User: The target is an AtuA-like ferredoxin-fold domain-containing protein.

Target sequence: MRKVLLREIAHSRSGDKGDTSNVGVVPYDEKNYELIKEQVTVGRVRELFGELVQGEITRFEFDGLKAINFVMKNALSGGVSRSLNLDTHGKSWSNLILRLEIEIP

Starting nanobody, numbered sequentially along the chain: QVQLQESGGGLVQPGGSLRLSCAASGFTDPLYYLSWVRQAPGEGREWVSYLDWSGTATYYADSVKGRFTIARDNVKNTLYLLMDSLKSDDTAVYYCARYDIVLLMGNLDDAVDVWGQGTQVTVSS

Co-folded model of the target and the binder:
């Protein structure tokens, strides 16, 4: 087993819907989908985001599309946009989640 | 505005072949998927096939495996569904659909951000 960053094996993009912030994760290679589901957990995402997310984090899984989406309540109020929007690209949730360390065979 | 335009439907005999086309944008965005969905008369929607972002991994409903092939042309921004060995129960309106994964909140229909108008495929002797 070796450690890599999630960005090395997956794409991610952020979005918003109502009072939620969402971040999707899609593997480059679907063979890694189950490994990503096993390791990119709500618990790890909660730990990573810390005080930036005040409310509930829910993970939605779509096995047919080999995709997961994290929906985070109360992530918009001051925390993420103030602290993470320091460049011209805007959304930063995906940049944070892509820093997770993943163990691969 | 993004629009999906299907073509290639028609009337065909059992055992025949058709190629459906869908002109679309967004093939290179890894969080947008393109797929084929069909709806037979009086039935709900059945997703038929999709491509992942890379265009190398495919999914097919069990009802069409071995008979249908999904493909894309990145130069033309076109998604194809090659249908062989058509049967009467393949009769349906076929839609091209674009999914945005960041809209996915438990129901696949919620993640569709663009539907095509549909193209009719009729398989009858």
């Amino acid at each position: 087993m070796r450690k890599v960053l999630l960005r090395e094996i997956a794409h991610s993009r952020s979005g918003d819907k109502g009072d939620t912030s969402n971040v999707g994760v899609v593997p480059y290679d679907e063979k890694n989908y189950e490994l990503i589901k096993e390791q990119v957990t709500v618990g790890r995402v909660r730990e990573l985001f810390g005080e930036l997310v005040q409310g509930e984090i829910t993970r939605f899984e779509f096995d047919g599309l080999k995709a997961i989406n994290f929906v985070m309540k109360n992530a918009l109020s001051g925390g993420v946009s103030r602290s993470l929007n320091l460049d011209t690209h805007g959304k930063s949730w995906s940049n944070l989640i892509l820093r997770l360390e993943i163990e691969i065979p | 505005q993004v629009q999906l335009q299907e073509s290639g439907g028609g009337l065909v005999q059992p055992g025949g072949s058709l190629r459906l086309s869908c002109a679309a944008s967004g093939f290179t965005d890894p969080l947008y998927y393109l797929s084929w969905v069909r709806q037979a008369p009086g039935e709900g929607r059945e997703w038929v096939s999709y491509l992942d972002w890379s265009g190398t991994a495919t999914y097919y409903a069990d009802s069409v495996k071995g008979r249908f092939t999904i493909a894309r042309d990145n130069v033309k921004n076109t998604l194809y569904l090659l249908m062989d060995s058509l049967k009467s129960d393949d009769t349906a309106v076929y839609y091209c659909a674009r999914y945005d994964i960041v809209l996915l909140m438990g129901n696949l229909d919620d993640a569709v951000d663009v539907w095509g108008q549909g193209t009719q495929v009729t398989v009858s002797s």

All structures and outcomes here are computed, and none is confirmed by experiment.

What happens on swapping the binder's proline 30 to leucine?

Advisor: Pro30, in CDR1, rests against the target's His11. The mutant scores below the starting design, which remains the template. It cannot be placed reliably on the target, so the cause is unclear.

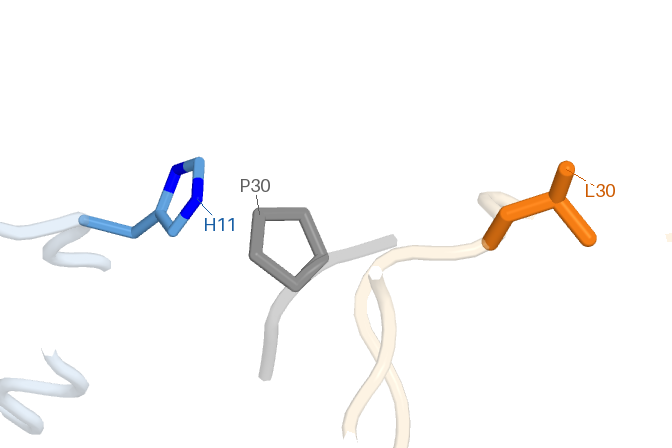
Proline 30 to leucine near target His11, overlaid on the template's pose, with the old side chain gray, the new one orange and target residues blue. Only one of the repeated predictions is pictured each time, with dashes for its possible hydrogen bonds; the discussion ignores those that don't recur across predictions.

User: What about aspartate 100 to threonine with leucine 104 to lysine?

Advisor: In CDR3, Asp100 forms a salt bridge with target Arg13, while Leu104 touches target Phe62 and makes a backbone hydrogen bond to Asn69. Predicted binding is weaker, and the pose is uncertain. Losing the charge pair or putting a charge beside an aromatic ring could each be responsible.

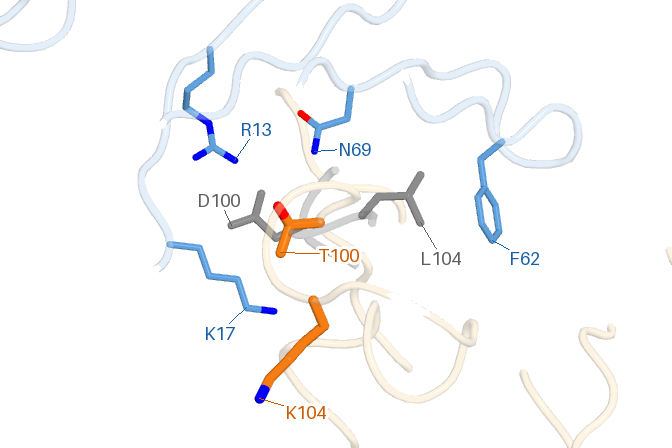
Aspartate 100 to threonine and leucine 104 to lysine, overlaid on the template's pose, near target Arg13, Phe62 and Asn69.

User: And proline 30 to serine with leucine 104 to methionine?

Advisor: The old residues meet target His11 and Phe62, respectively. This pair makes a poorer predicted binder, with no dependable pose. Both replacements are more flexible, which may matter, but their effects cannot be separated.

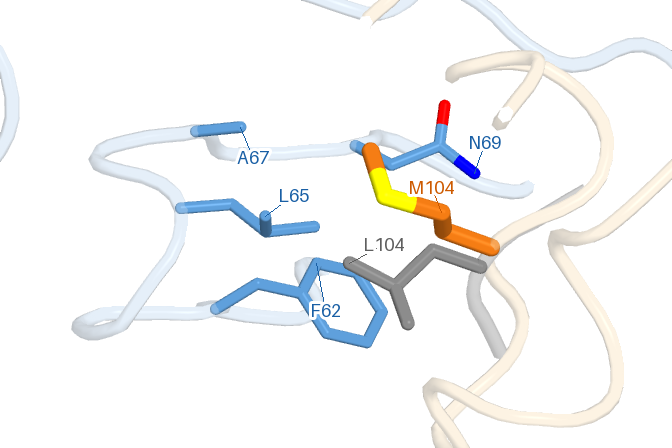
Leucine 104 to methionine among target Phe62, Leu65, Ala67 and Asn69.

User: Tyrosine 33 to arginine, together with tryptophan 53 to phenylalanine?

Advisor: Tyr33 in CDR1 lies against target Val26 and Leu65, hydrogen bonding to the latter's backbone, and Trp53 in CDR2 touches target His11. The modelled interface deteriorates. The new contacts are uncertain; arginine may suit that nonpolar patch poorly, though the smaller ring could also contribute.

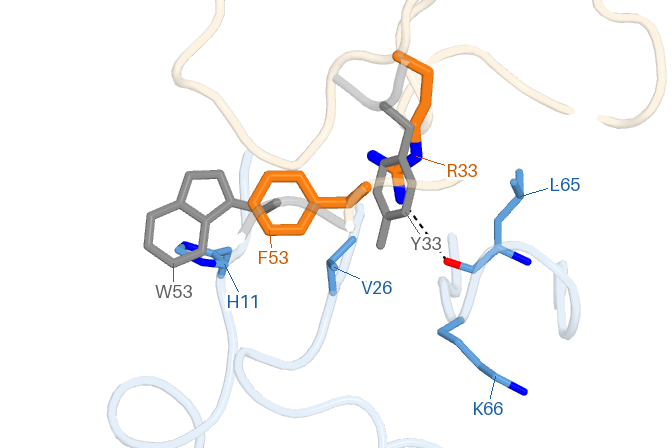
Tyrosine 33 to arginine and tryptophan 53 to phenylalanine, with target His11, Val26 and Leu65.

User: How does tyrosine 50 to leucine fare?

Advisor: Tyr50 in CDR2 covers target Gly64 and Leu65 and hydrogen bonds to their backbone. The mutant scores below the template. Its placement is doubtful, but the missing ring and hydroxyl are a plausible cause.

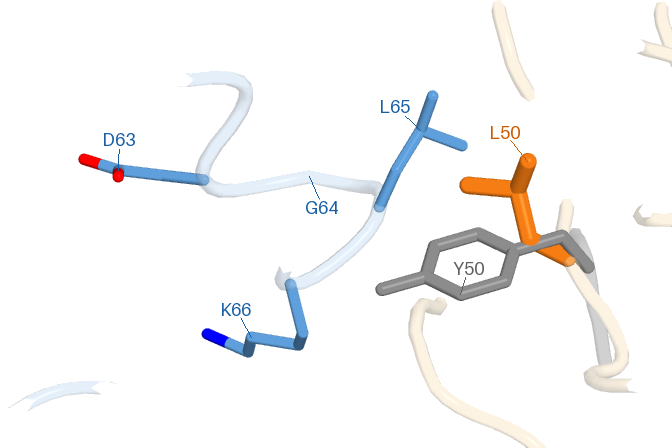
Tyrosine 50 to leucine beside target Gly64 and Leu65.

User: And aspartate 100 to glutamine?

Advisor: Here the partner of target Arg13 changes alone. Predicted binding weakens. No trustworthy pose emerges, but both mutants that neutralize this position lose ground, suggesting that the negative charge matters.

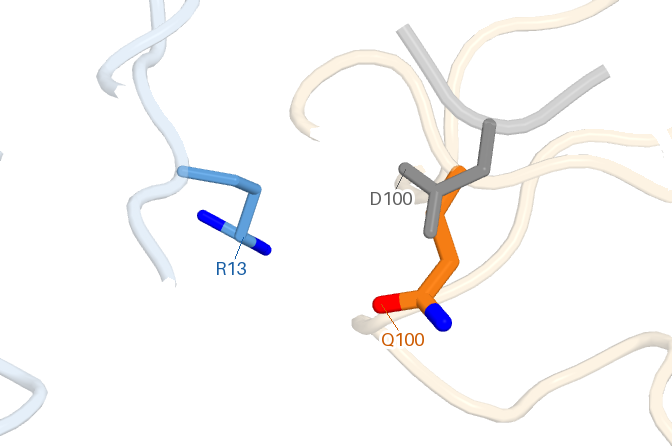
Aspartate 100 to glutamine beside target Arg13.

User: What about tyrosine 33 to phenylalanine with aspartate 52 to serine?

Advisor: Tyr33 meets target Val26 and Leu65, while Asp52 in CDR2 has no consistent partner. The modelled interface improves greatly, and this mutant becomes the template. Phe33 keeps only the Leu65 contact. Ser52 also touches Leu65 and, along with binder Ser54 and Thr56, hydrogen bonds to target Glu30. Binder Tyr50 loses its bond to Gly64, and binder Ile101 leaves Val26. Removing an acid probably lets CDR2 approach the acidic Glu30, although neither swap is tested alone.

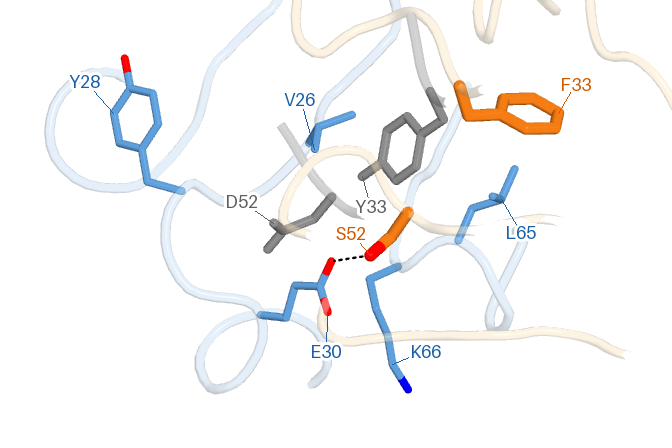
Tyrosine 33 to phenylalanine and aspartate 52 to serine, with target Val26, Glu30 and Leu65.

User: What does threonine 56 to lysine do?

Advisor: Thr56 hydrogen bonds to target Glu30. The mutant scores about level with the template, which stays. Lysine only grazes Glu30, forming no salt bridge, while binder Asp110 gains a backbone hydrogen bond to target Lys17 that may offset the loss.

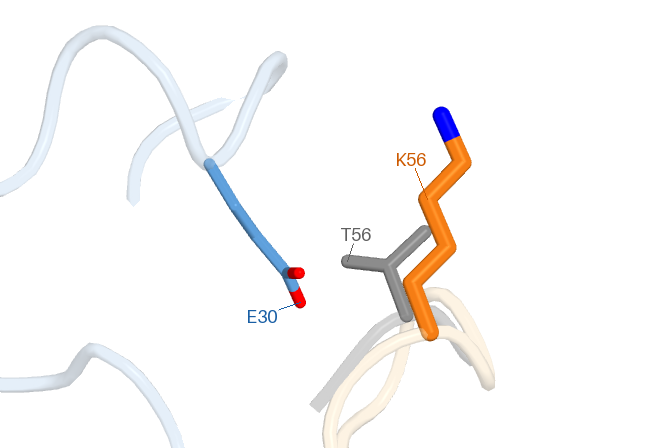
Threonine 56 to lysine beside target Glu30.

User: Tyrosine 32 to aspartate with leucine 104 to phenylalanine?

Advisor: Tyr32 in CDR1 leans on target Arg13, and Leu104 on target Phe62. The result is a poorer predicted binder. Asp32 forms a salt bridge with Arg13 and Phe104 reaches target Phe60, among other gains. However, binder Val102 loses its backbone bond to Asn69, and binder Met105 its contact with Phe60. Those losses may outweigh the gains, but neither swap can be singled out.

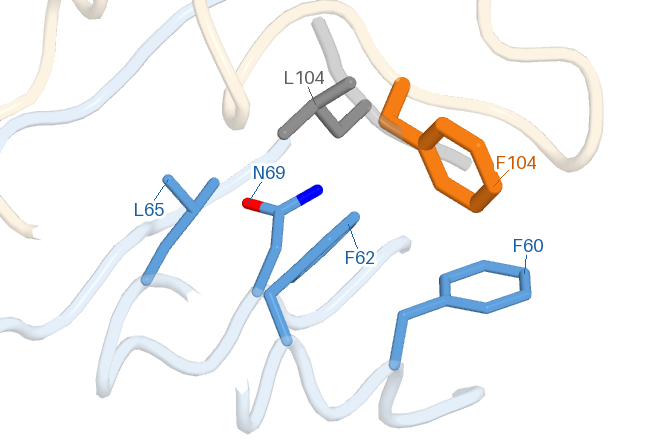
Leucine 104 to phenylalanine near target Phe60, Phe62 and Asn69.

User: And tyrosine 99 to isoleucine?

Advisor: Tyr99 in CDR3 makes no lasting contact with the target. Predicted binding is stronger, and the swap is carried forward. Ile99 reaches target Leu65, and binder Phe33 now touches Val26. The compact, branched side chain seems to fit this hydrophobic patch more closely.

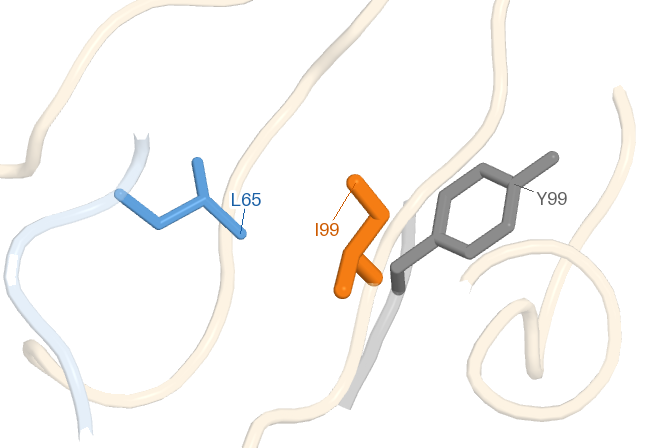
Tyrosine 99 to isoleucine beside target Leu65.

User: How about methionine 105 to valine?

Advisor: Met105 in CDR3 spans target Phe60 and Val71. Predicted binding is essentially unchanged, so the template stays. The shorter valine retains only Phe60, suggesting that reaching Val71 adds little.

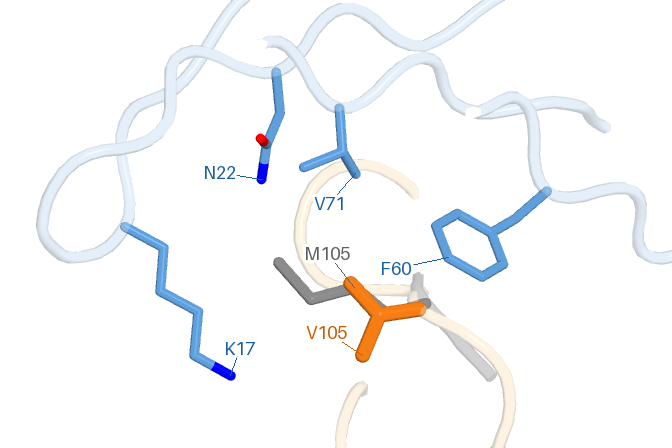
Methionine 105 to valine near target Phe60 and Val71.

User: Serine 54 to threonine?

Advisor: Ser54 hydrogen bonds to target Glu30 through both backbone and side chain. The modelled interface holds about steady, and serine is kept. Threonine loses the backbone bond but preserves the hydroxyl's, which may be enough. Binder Leu103 and Asp110 also pick up contacts with target Lys17.

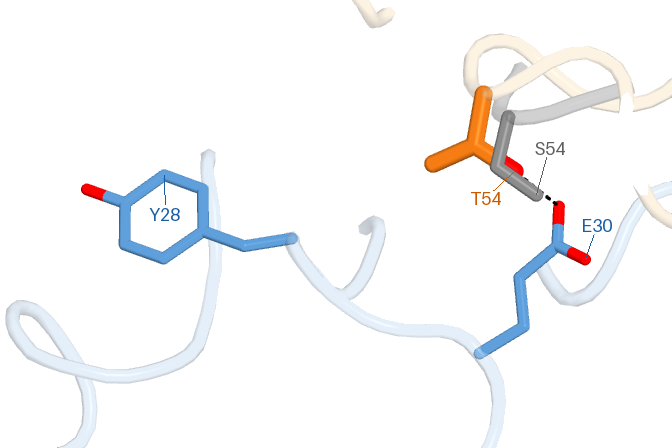
Serine 54 to threonine near target Tyr28 and Glu30.

User: What comes of leucine 31 to phenylalanine?

Advisor: Leu31 in CDR1 nestles among target His11, Ser12, Arg13, Gly24 and Val26. This mutant scores below the template. The ring misses Gly24, and binder Asp29 no longer presses against Arg13. Phenylalanine is probably too bulky to sit as leucine does.

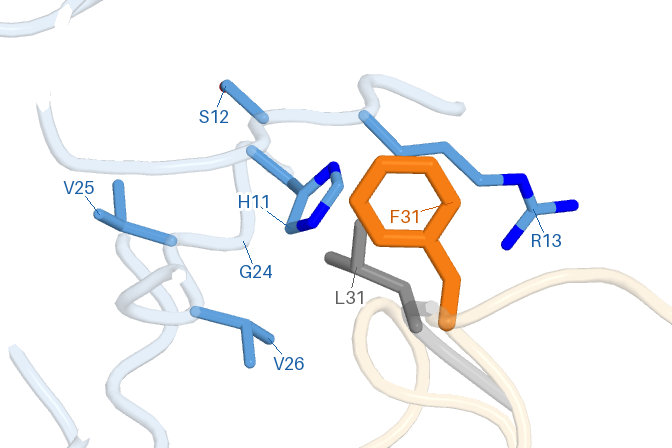
Leucine 31 to phenylalanine among target His11, Ser12, Arg13, Gly24 and Val26.

User: And phenylalanine 33 to leucine?

Advisor: Phe33 touches target Val26 and Leu65. The mutant is a comparable predicted binder and is not adopted. Leucine keeps only Leu65, so an aromatic ring appears dispensable here.

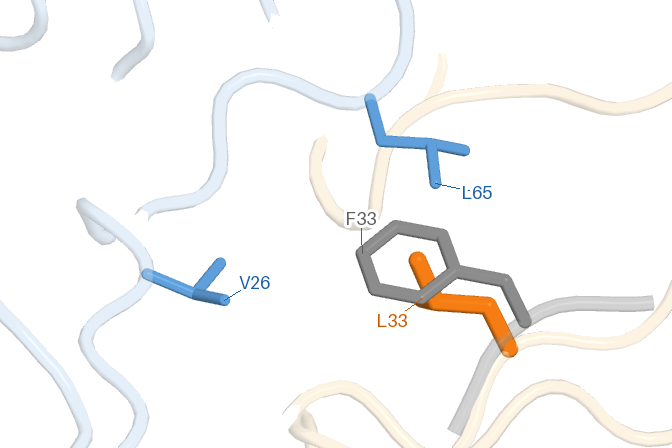
Phenylalanine 33 to leucine near target Val26 and Leu65.

User: What about phenylalanine 33 to tyrosine with valine 102 to alanine?

Advisor: Phe33 has those same partners, while Val102 in CDR3 sits against target Arg13 and makes backbone hydrogen bonds to Asn22 and Asn69. Predicted binding is far weaker. Tyr33 regains its bond to the Leu65 backbone, but Ala102 loses both of its own while still touching Arg13. Despite some new CDR3 contacts, binder Asp29, Leu31 and Ile101 lose packing against target Arg13, Gly24 and Ala67. Valine's bulk may hold the loop in register, though the tyrosine could share the blame.

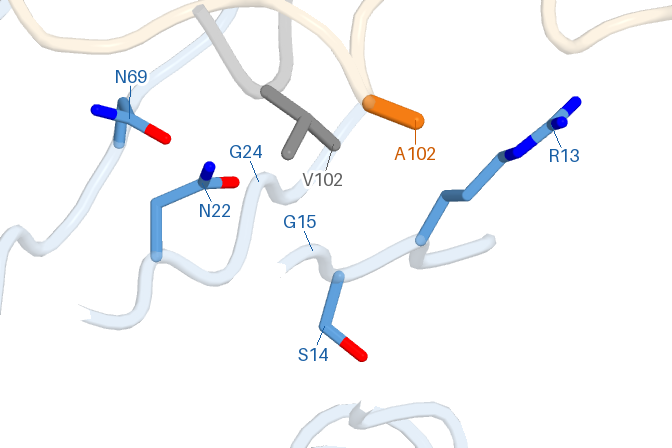
Valine 102 to alanine near target Arg13, Asn22 and Asn69.

User: How does leucine 104 to tryptophan fare?

Advisor: Leu104 contacts target Phe62 and bonds through its backbone to Asn69. The mutant scores above the template and replaces it. Trp104 keeps both interactions, spreads across target Phe60 and Glu61, and hydrogen bonds to the Glu61 backbone. Binder Ile101 also reaches Phe62. The indole probably suits this strand by combining a broad face with a hydrogen bond donor, which phenylalanine lacks.

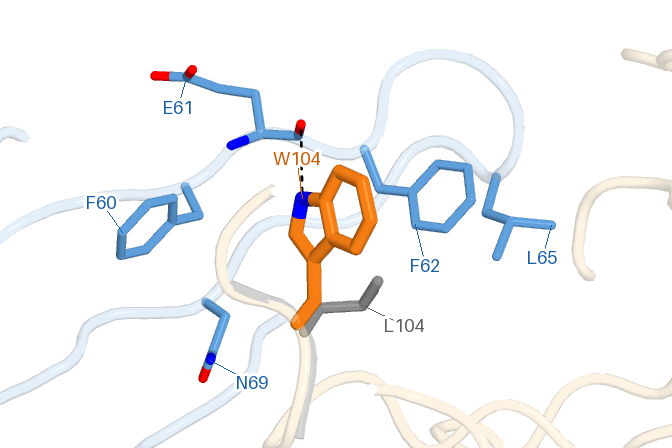
Leucine 104 to tryptophan near target Phe60, Glu61, Phe62 and Asn69.

User: And methionine 105 to threonine?

Advisor: Met105 still touches target Phe60 and Val71. There is no clear change in predicted binding, and methionine stays. Like valine, threonine keeps only Phe60, so this position seems tolerant of shorter side chains.

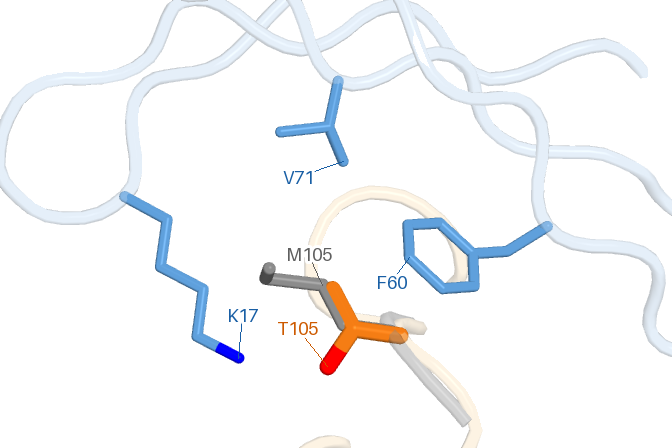
Methionine 105 to threonine near target Phe60 and Val71.

User: Which design comes out best overall?

Advisor: The template carrying Phe33, Ser52, Ile99 and Trp104 scores far above the start, and its interface is predicted with confidence.

Its sequence: QVQLQESGGGLVQPGGSLRLSCAASGFTDPLYFLSWVRQAPGEGREWVSYLSWSGTATYYADSVKGRFTIARDNVKNTLYLLMDSLKSDDTAVYYCARIDIVLWMGNLDDAVDVWGQGTQVTVSS

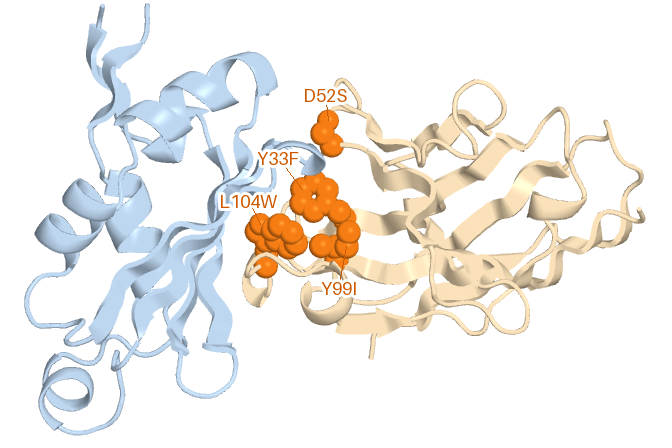
The whole final complex, with the target pale blue, the binder pale orange and side chains that differ from the start as orange spheres.

User: What does this target want from a binder?

Advisor: Around target Arg13, the predictions favor aspartate at binder position 100 and leucine at 31, with Asp29 supplying another salt bridge and Val102 bonding through its backbone to target Asn22 and Asn69. Over target Val26 and Leu65, they favor nonpolar side chains at 33 and 99, alongside Tyr50. Target Phe60 and Phe62 are best matched by tryptophan at 104, and target Glu30 appears to welcome small hydroxyl-bearing residues in CDR2. Binder positions 54, 56 and 105 allow some variation.

The predictions argue against neutralizing Asp100, putting a bulky ring at 31, or replacing Pro30 or Tyr50 with leucine. Less certainly, since the evidence comes from paired swaps, they also disfavor an acid at 52, arginine or tyrosine at 33, and shrinking Val102.